Mutational analysis of a minibinder against a Bacteroidota cupin domain

The target is a cupin domain-containing protein from Bacteroidota, and the sequence used here may be one domain of it. The binder is a three-helix minibinder of 73 residues.

Target sequence: MSQHFYYFSELPKLAGPNQLFDVRFISTANITVAFNTLKAGAAVPRHEHLHETIDYVEEGQLEVEINGQTRLMLAGMVARIPSHVPHSARAITDCKVINIFYPVREDFSKM

Starting binder sequence: DEEERKKRKDRILKFVRDHPEEFREIAELVDKMDDPDLQEEFFKKALEKLFKKYGVDFTPEERKEVMEMLFPF

This is the structural model for those sequences.
Amino acid sequence: MSQHFYYFSELPKLAGPNQLFDVRFISTANITVAFNTLKAGAAVPRHEHLHETIDYVEEGQLEVEINGQTRLMLAGMVARIPSHVPHSARAITDCKVINIFYPVREDFSKM
Amino acid sequence: DEEERKKRKDRILKFVRDHPEEFREIAELVDKMDDPDLQEEFFKKALEKLFKKYGVDFTPEERKEVMEMLFPF
């Protein structure tokens, strides 16, 4: 693969069953960046995973719990979630969030 | 150990892809709940019911992977 530059519309969409999440993503060998649009009310149950994550809230109000601490994240806020740290989220409004995952989310490309 | 992990992921991905409507229903019900403890309890029970219906048995780790696919965050 020799392509280095992309328009956003060229990025693959995640083909998952949950219609409250509209996700486009791109991966390198080591990381996945997801451009996640959440409809108001979209919820992520408390869970933990191997992937360490950076979440950047570009637009909207996103309630996030990390390791038992809850914060209302607004546009411009960043969350750092180390590997295996429990977390949950709920979109209070429509949100646009950039998620950065390490290691790569192979499940995204296989869906 | 790496190859086993990959095999488990492939089995889970296939199961989710094979039952899109049922997983969509589960996700919709979870999204209507506003209590994280109720969401977790419901999701666990809903998966157990679905696995029993189709005669499959997935490990606790495989069940966590389903969560990640339904709630990609």

The site is a pocket among the target's β-strands, lined by Phe21, Asn36, Leu38, Val44, Asp55, Leu62 and Val97. Around it lie the target loop containing Pro17 and Asn18, a loop running from Pro45 to His51, and a C-terminal segment from Arg105 to Met111. In the starting design, the binder's Phe71-Pro72-Phe73 tail reaches into the pocket while its helices cover the surrounding surface.

All structures and binding outcomes described here come from computational prediction, and none has been measured. Mutations always refer to the binder, and each variant is made from, and compared with, the best design so far.

Variant 1. M69V is predicted to bind much better. In helix 3, methionine lies against target Met111, whereas valine rests against target Asp107. The neighboring tail also shifts: binder Phe71 gains a backbone hydrogen bond to target Arg105, and binder Pro72 and Phe73 reach target Val23 and Asn36. Some contacts are given up, including the backbone hydrogen bond from binder Leu70 to target Asn18. The shorter, less flexible side chain may let the tail seat more favorably. The mutation is carried forward.

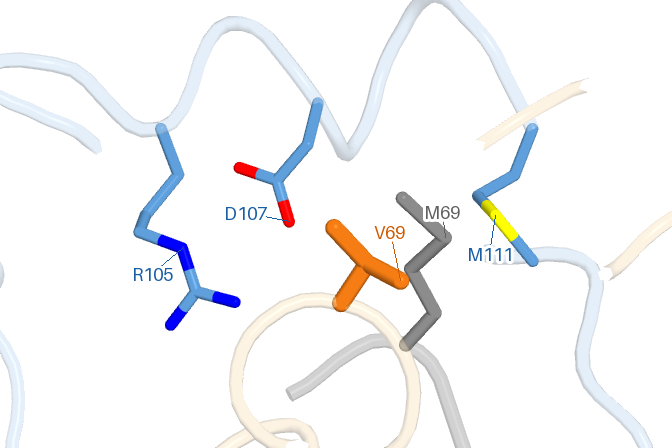
M69V with target Arg105, Asp107 and Met111; in the close-ups the old side chain is gray, the new one orange and the target's residues blue. Here and below, any dashes link polar atoms that lie close in one sampled model; the text follows the consensus of the predictions, so the two can differ.

Variant 2. With F73Y, the binder is predicted to bind worse. The terminal phenylalanine touches target Phe21, Asn36, Leu38, Val44, Asp55, Leu62, Ala89 and Val97. Tyrosine keeps the backbone hydrogen bonds to target His47 and His49, but its packing shrinks to Phe21, Val44 and Asp55. The largely nonpolar pocket probably accommodates the added hydroxyl poorly. Phe73 stays.

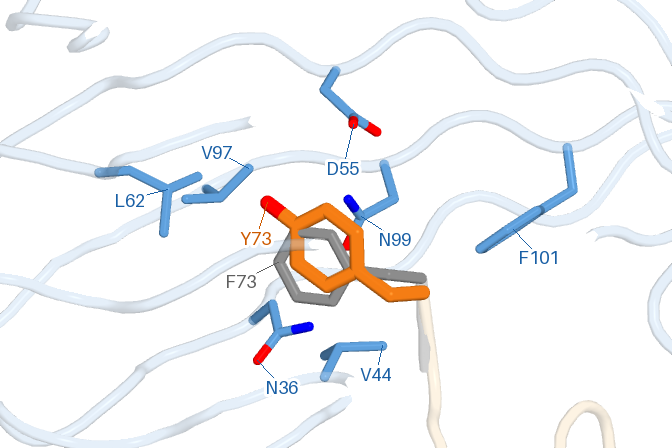
F73Y with target Asn36, Val44, Asp55, Leu62, Val97, Asn99 and Phe101.

Variant 3. V16W/M67Y is predicted to bind much worse. Before the change, Val16 in helix 1 touches target Met111, and Met67 in helix 3 touches target His47. The variant cannot be placed on the target with confidence, so there are no new contacts to interpret. Either large aromatic ring could crowd the interface or disturb the binder's fold. Neither mutation is kept.

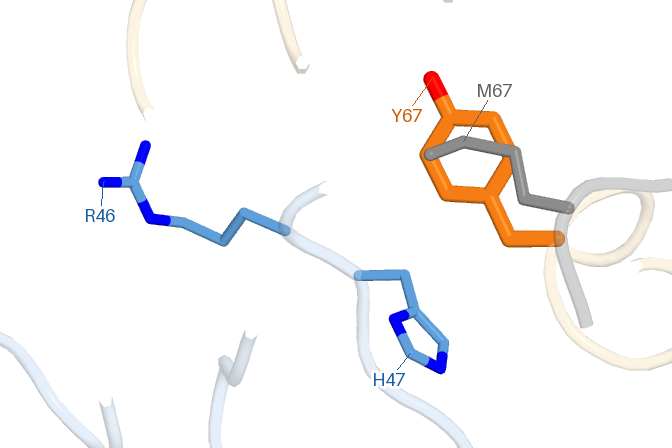
M67Y with target Arg46 and His47.

Variant 4. The combination P20F/R24K/E68L is predicted to bind better. In helix 1, Pro20 only grazes target Pro17, while phenylalanine covers both Gly16 and Pro17. Lys24 preserves the arginine's contacts with target Pro17 and Gln19. In helix 3, leucine removes a negative charge from beside target Asp107 and extends the packing from target His49 to His51 and Arg105, with the backbone hydrogen bond to Arg105 intact. Added nonpolar contact and reduced repulsion are both plausible causes, but their shares cannot be separated. All three mutations enter the best design so far.

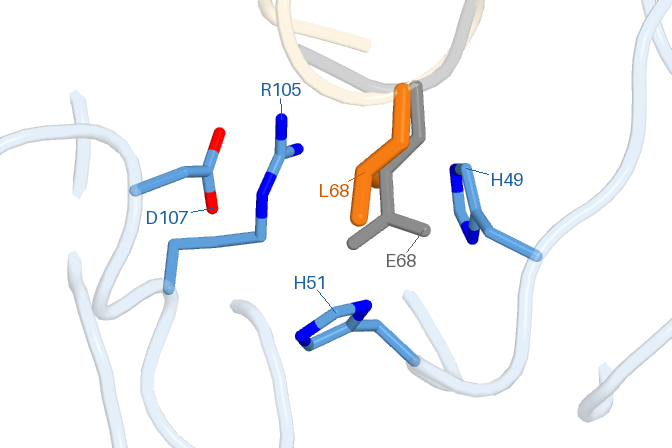
E68L with target His49, His51, Arg105 and Asp107.

Variant 5. D31M/L68M/L70A gives a design predicted to bind much worse. Asp31 in helix 1 forms hydrogen bonds to target Asn18 and the backbone of Ala43. Methionine lies against both residues but makes neither bond. Met68 reproduces the leucine's contacts, while shortening Leu70 in helix 3 to alanine nearly removes its contact with target Pro17. The changes at positions 31 and 70 are the likelier causes, although neither is tested alone. The variant is discarded.

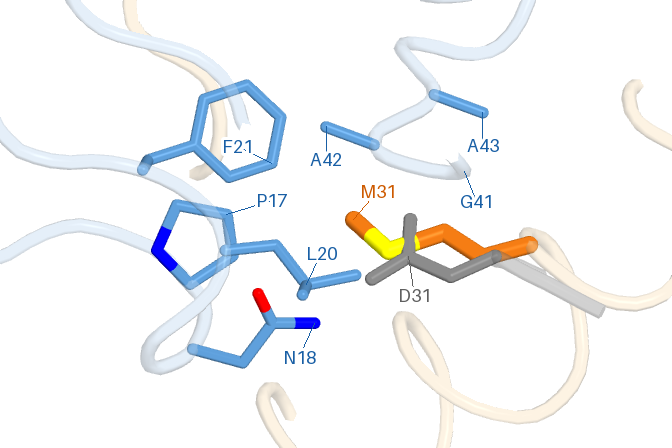
D31M with target Pro17, Asn18, Leu20, Phe21, Gly41, Ala42 and Ala43.

Variant 6. V30A/E40P/L68F is predicted to bind worse. Alanine at position 30 of helix 1 no longer holds the valine's contact with target Pro45. Proline at position 40 touches Pro45 instead, but it removes the glutamate's salt bridge to target Arg46 and may distort helix 2. Phe68 has the same partners as leucine. The hydrogen bond from binder Asp31 to target Ala43 and the contact of binder Met67 with target His47 also disappear, which suggests a looser hold on this edge of the site. None of the mutations is retained.

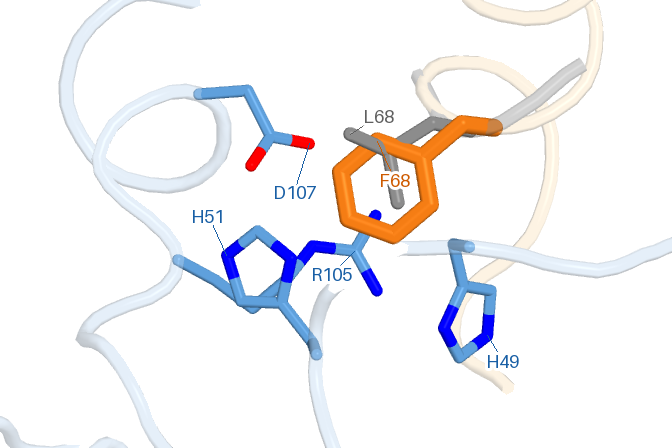
L68F with target His49, His51, Arg105 and Asp107.

Variant 7. For L13V/F73Q, the model indicates much worse binding. Valine at position 13 of helix 1 still meets target Lys110 and Met111, as leucine does. Gln73 keeps the backbone hydrogen bonds and adds a hydrogen bond to target Asn99, but of the phenylalanine's packing partners only Val44 remains. The pocket seems the more likely source of the decline, with a new polar bond failing to replace a buried ring. The best design so far is unchanged.

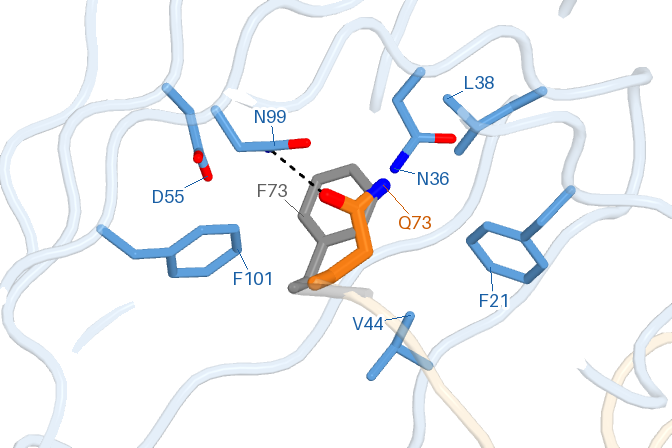
F73Q with target Phe21, Asn36, Leu38, Val44, Asp55, Asn99 and Phe101.

Variant 8. K24E/F73I is predicted to bind worse. Glu24 stays against target Pro17 and forms a hydrogen bond to Gln19, which the lysine simply touches. Ile73 contacts only target Phe21 and Val44 within the pocket and loses the backbone hydrogen bond to target His49. An effect of the charge reversal cannot be excluded, but the contacts suggest that position 73 needs the reach and flat shape of a phenyl ring as well as its hydrophobicity. Both mutations are dropped.

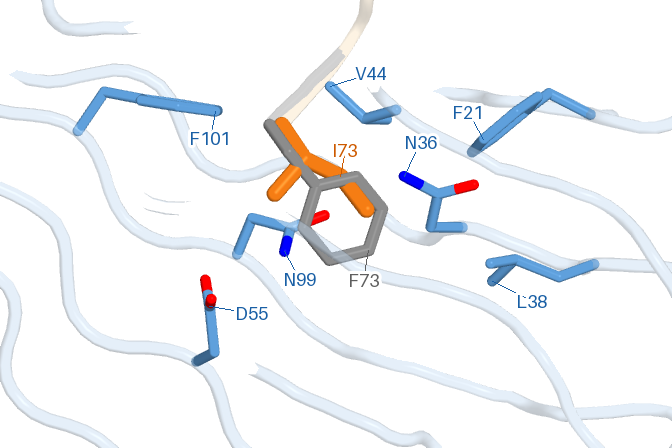
F73I with target Phe21, Asn36, Leu38, Val44, Asp55, Asn99 and Phe101.

Variant 9. With L70P/F71I, the design is predicted to bind much worse. Leu70 normally lies against target Pro17, and Phe71 against target Val44 and Pro45, with a backbone hydrogen bond to Arg105. No reliable bound arrangement emerges for the variant. Proline may disrupt the end of helix 3, and isoleucine may be a poor substitute for the ring, so either could misdirect the tail. Leu70 and Phe71 remain.

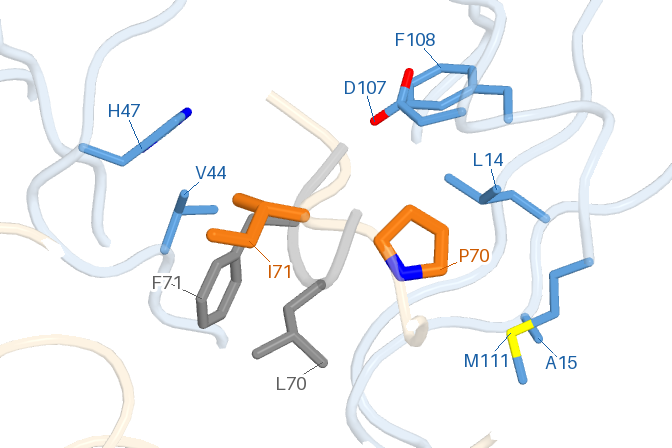
L70P/F71I with target Leu14, Ala15, Val44, His47, Asp107, Phe108 and Met111.

Variant 10. A27L/D34E is predicted to bind better. Ala27 in helix 1 touches only target Asn18, whereas leucine also reaches Pro17. In the following binder loop, Glu34 rests against target Arg90 just as the aspartate does. Binder Phe20 additionally picks up target Met111. Fuller coverage of the Pro17 loop is a reasonable explanation, though the pairing leaves the credit uncertain. This variant becomes the best design so far.

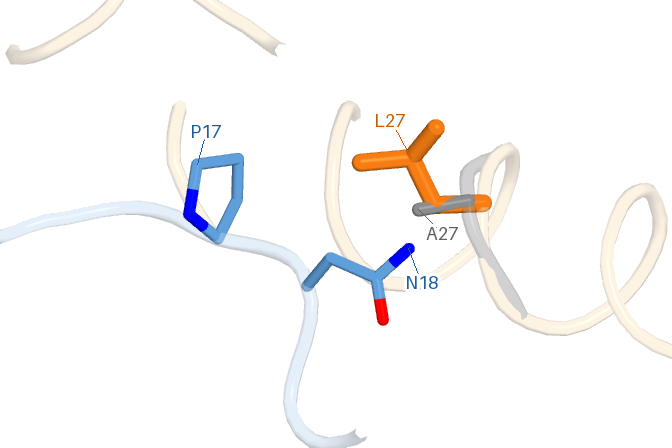
A27L with target Pro17 and Asn18.

Variant 11. The pair P36H/P72V is predicted to bind worse. Pro36 in helix 2 has only marginal contacts, and histidine forms hydrogen bonds to target Glu63 and Ser88. Val72 exchanges the proline's contact with target Phe21 for Phe101 and Phe108, keeps Val23, and gains a backbone hydrogen bond to Asn99. Binder Phe73 loses target Asn36. With so much gained, the contacts do not readily explain the result. One possibility is that proline holds the tail in a shape suited to the pocket. Both prolines are kept.

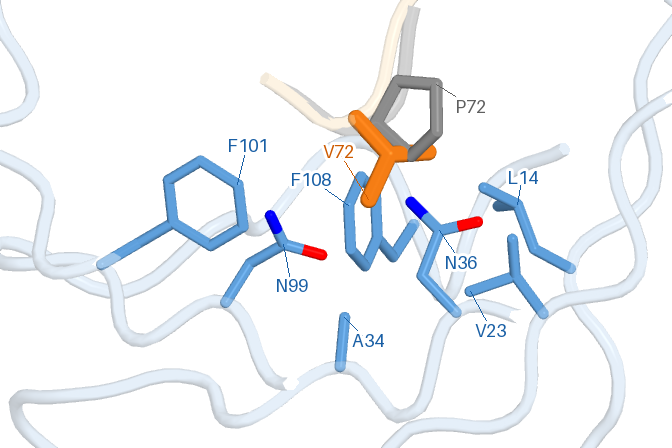
P72V with target Leu14, Val23, Ala34, Asn36, Asn99, Phe101 and Phe108.

Variant 12. E40R is predicted to bind worse. The glutamate in helix 2 lies along target Arg46 and forms a salt bridge with it, while arginine places a positive charge beside that same residue. Binder Val30 and Glu34 also lose their contacts with target Pro45 and Arg90. As a single mutation, this is direct support for a modelled preference for glutamate over arginine here, most likely because of charge. Glu40 stays.

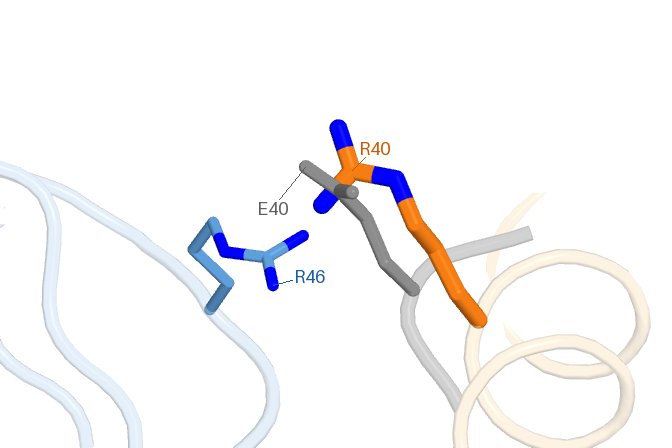
E40R with target Arg46.

Variant 13. With K9L, the binder is predicted to bind better. Lys9 in helix 1 makes no lasting contact with the target, but leucine packs against target Glu106 and Asp107. Nearby, binder Arg5 and Asp10 form salt bridges with target Glu106 and Lys110, although binder Glu2 also comes close to the like charge of Glu106. Leucine probably settles the start of helix 1 against the target's C-terminal segment, showing how a nonpolar side chain can suit the carbon portions of acidic residues. The mutation is carried forward.

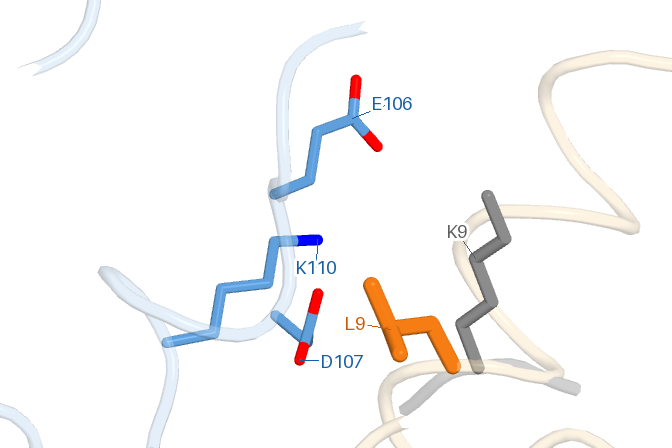
K9L with target Glu106, Asp107 and Lys110.

Variant 14. F71K is predicted to bind much worse. The phenylalanine covers target Val44 and Pro45 and bonds through its backbone to Arg105, but the lysine variant yields no trustworthy position on the target. A flexible, charged side chain is presumably unsuited to this nonpolar patch beside the pocket. Because the mutation is made alone, the decline can be assigned to position 71, and phenylalanine is retained.

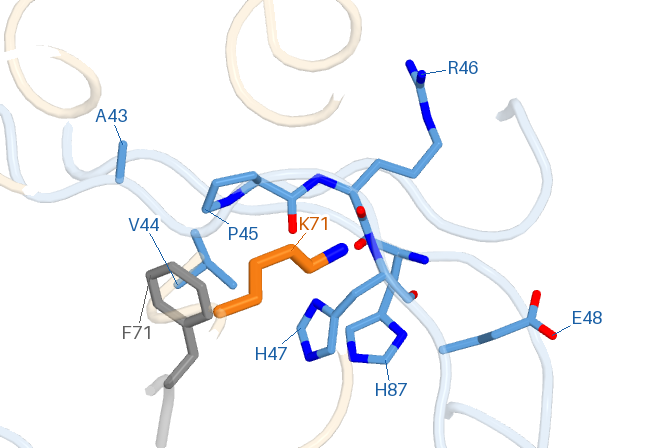
F71K, laid onto the earlier design's pose, with target Ala43, Val44, Pro45, Arg46, His47, Glu48 and His87.

Variant 15. E48K leaves predicted binding about the same. Neither glutamate nor lysine at this position in binder helix 2 makes a persistent contact with the target. Unlike the reversal at position 40, this change of charge has no target partner to affect, which probably explains its neutrality. It is not adopted.

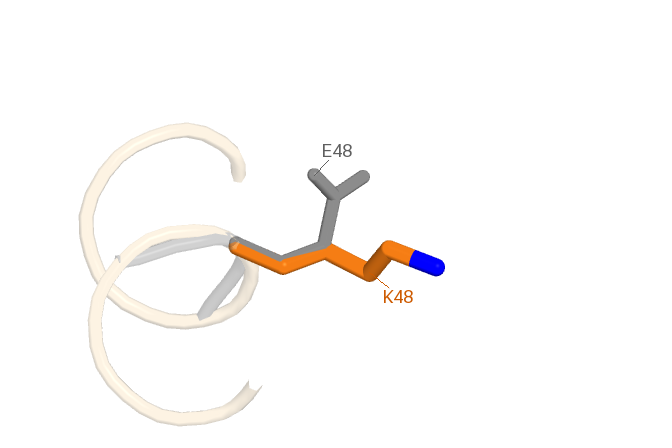
E48K, with no target residue close enough to be drawn.

Variant 16. L13V is predicted to bind about as well as the best design so far. Valine keeps target Lys110 and Met111 but no longer reaches Asp107. Binder Val16 loses its contact with target Met111, while binder Arg17 and Phe20 gain one. This tolerance points to F73Q as the main cause of the decline in variant 7, although the background differs. Leu13 is kept.

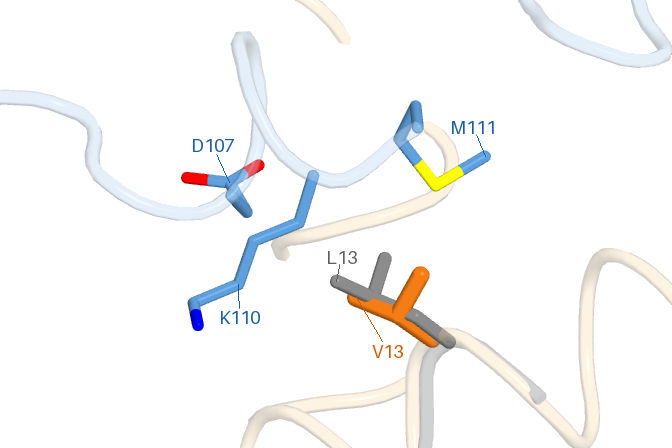
L13V with target Asp107, Lys110 and Met111.

Variant 17. E40D/F71W/F73S is predicted to bind much worse. The shorter Asp40 hardly reaches target Arg46, and the salt bridge is lost. Trp71 retains target Val44 and Pro45 and adds Phe21, exchanging the backbone hydrogen bond to Arg105 for a hydrogen bond to the backbone of Ala43. Ser73 keeps its backbone hydrogen bonds but packs only against target Val44. The vacated pocket fits the other results at position 73, though the individual effects are unresolved. The variant is not kept.

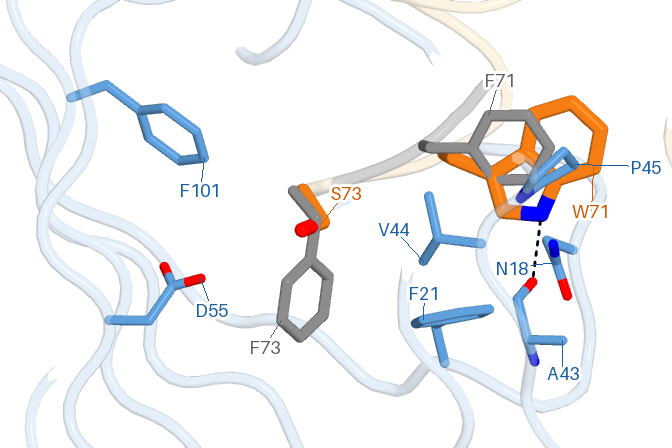
F71W/F73S with target Asn18, Phe21, Ala43, Val44, Pro45, Asp55 and Phe101.

The best design overall is variant 13, which carries K9L/P20F/R24K/A27L/D34E/E68L/M69V. It is predicted to bind much better than the starting design, and its interface is modelled with confidence.

Final binder sequence: DEEERKKRLDRILKFVRDHFEEFKEILELVDKMEDPDLQEEFFKKALEKLFKKYGVDFTPEERKEVMLVLFPF

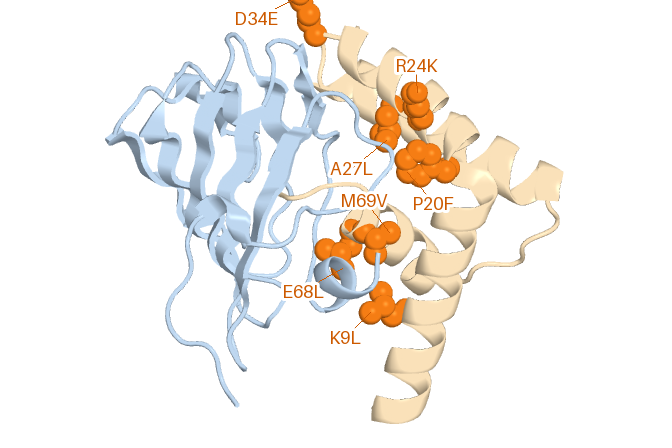
The final complex, with the target in pale blue, the binder in pale orange and the side chains that differ from the start as orange spheres.

The predictions favor a binder built around its Phe71-Pro72-Phe73 tail. Phe73 fills the target's pocket and bonds through its backbone to target His47 and His49, and every variant that replaces it, whether with tyrosine, glutamine, isoleucine or serine, fares worse. Phe71 supplies a ring over target Val44 and Pro45. Proline appears preferable at position 72, though its replacement is tested only in combination.

Around the pocket, the predictions favor a compact valine at binder position 69 and leucine at position 9, both against the target's C-terminal segment. With less direct evidence, they favor leucine at position 68 beside target His49 and His51, and nonpolar coverage of target Pro17 by Phe20, Leu27 and Leu70. The polar contacts worth preserving are binder Glu40 with target Arg46 and, probably, binder Asp31 with the backbone of target Ala43. Binder position 13 tolerates valine, and position 48 tolerates a charge reversal. The changes to avoid are a polar or smaller side chain at position 73, lysine at position 71 and a positive charge facing target Arg46. Large rings at positions 16 and 67 and prolines at positions 40 and 70 are also suspect, as they occur only in combinations predicted to bind worse.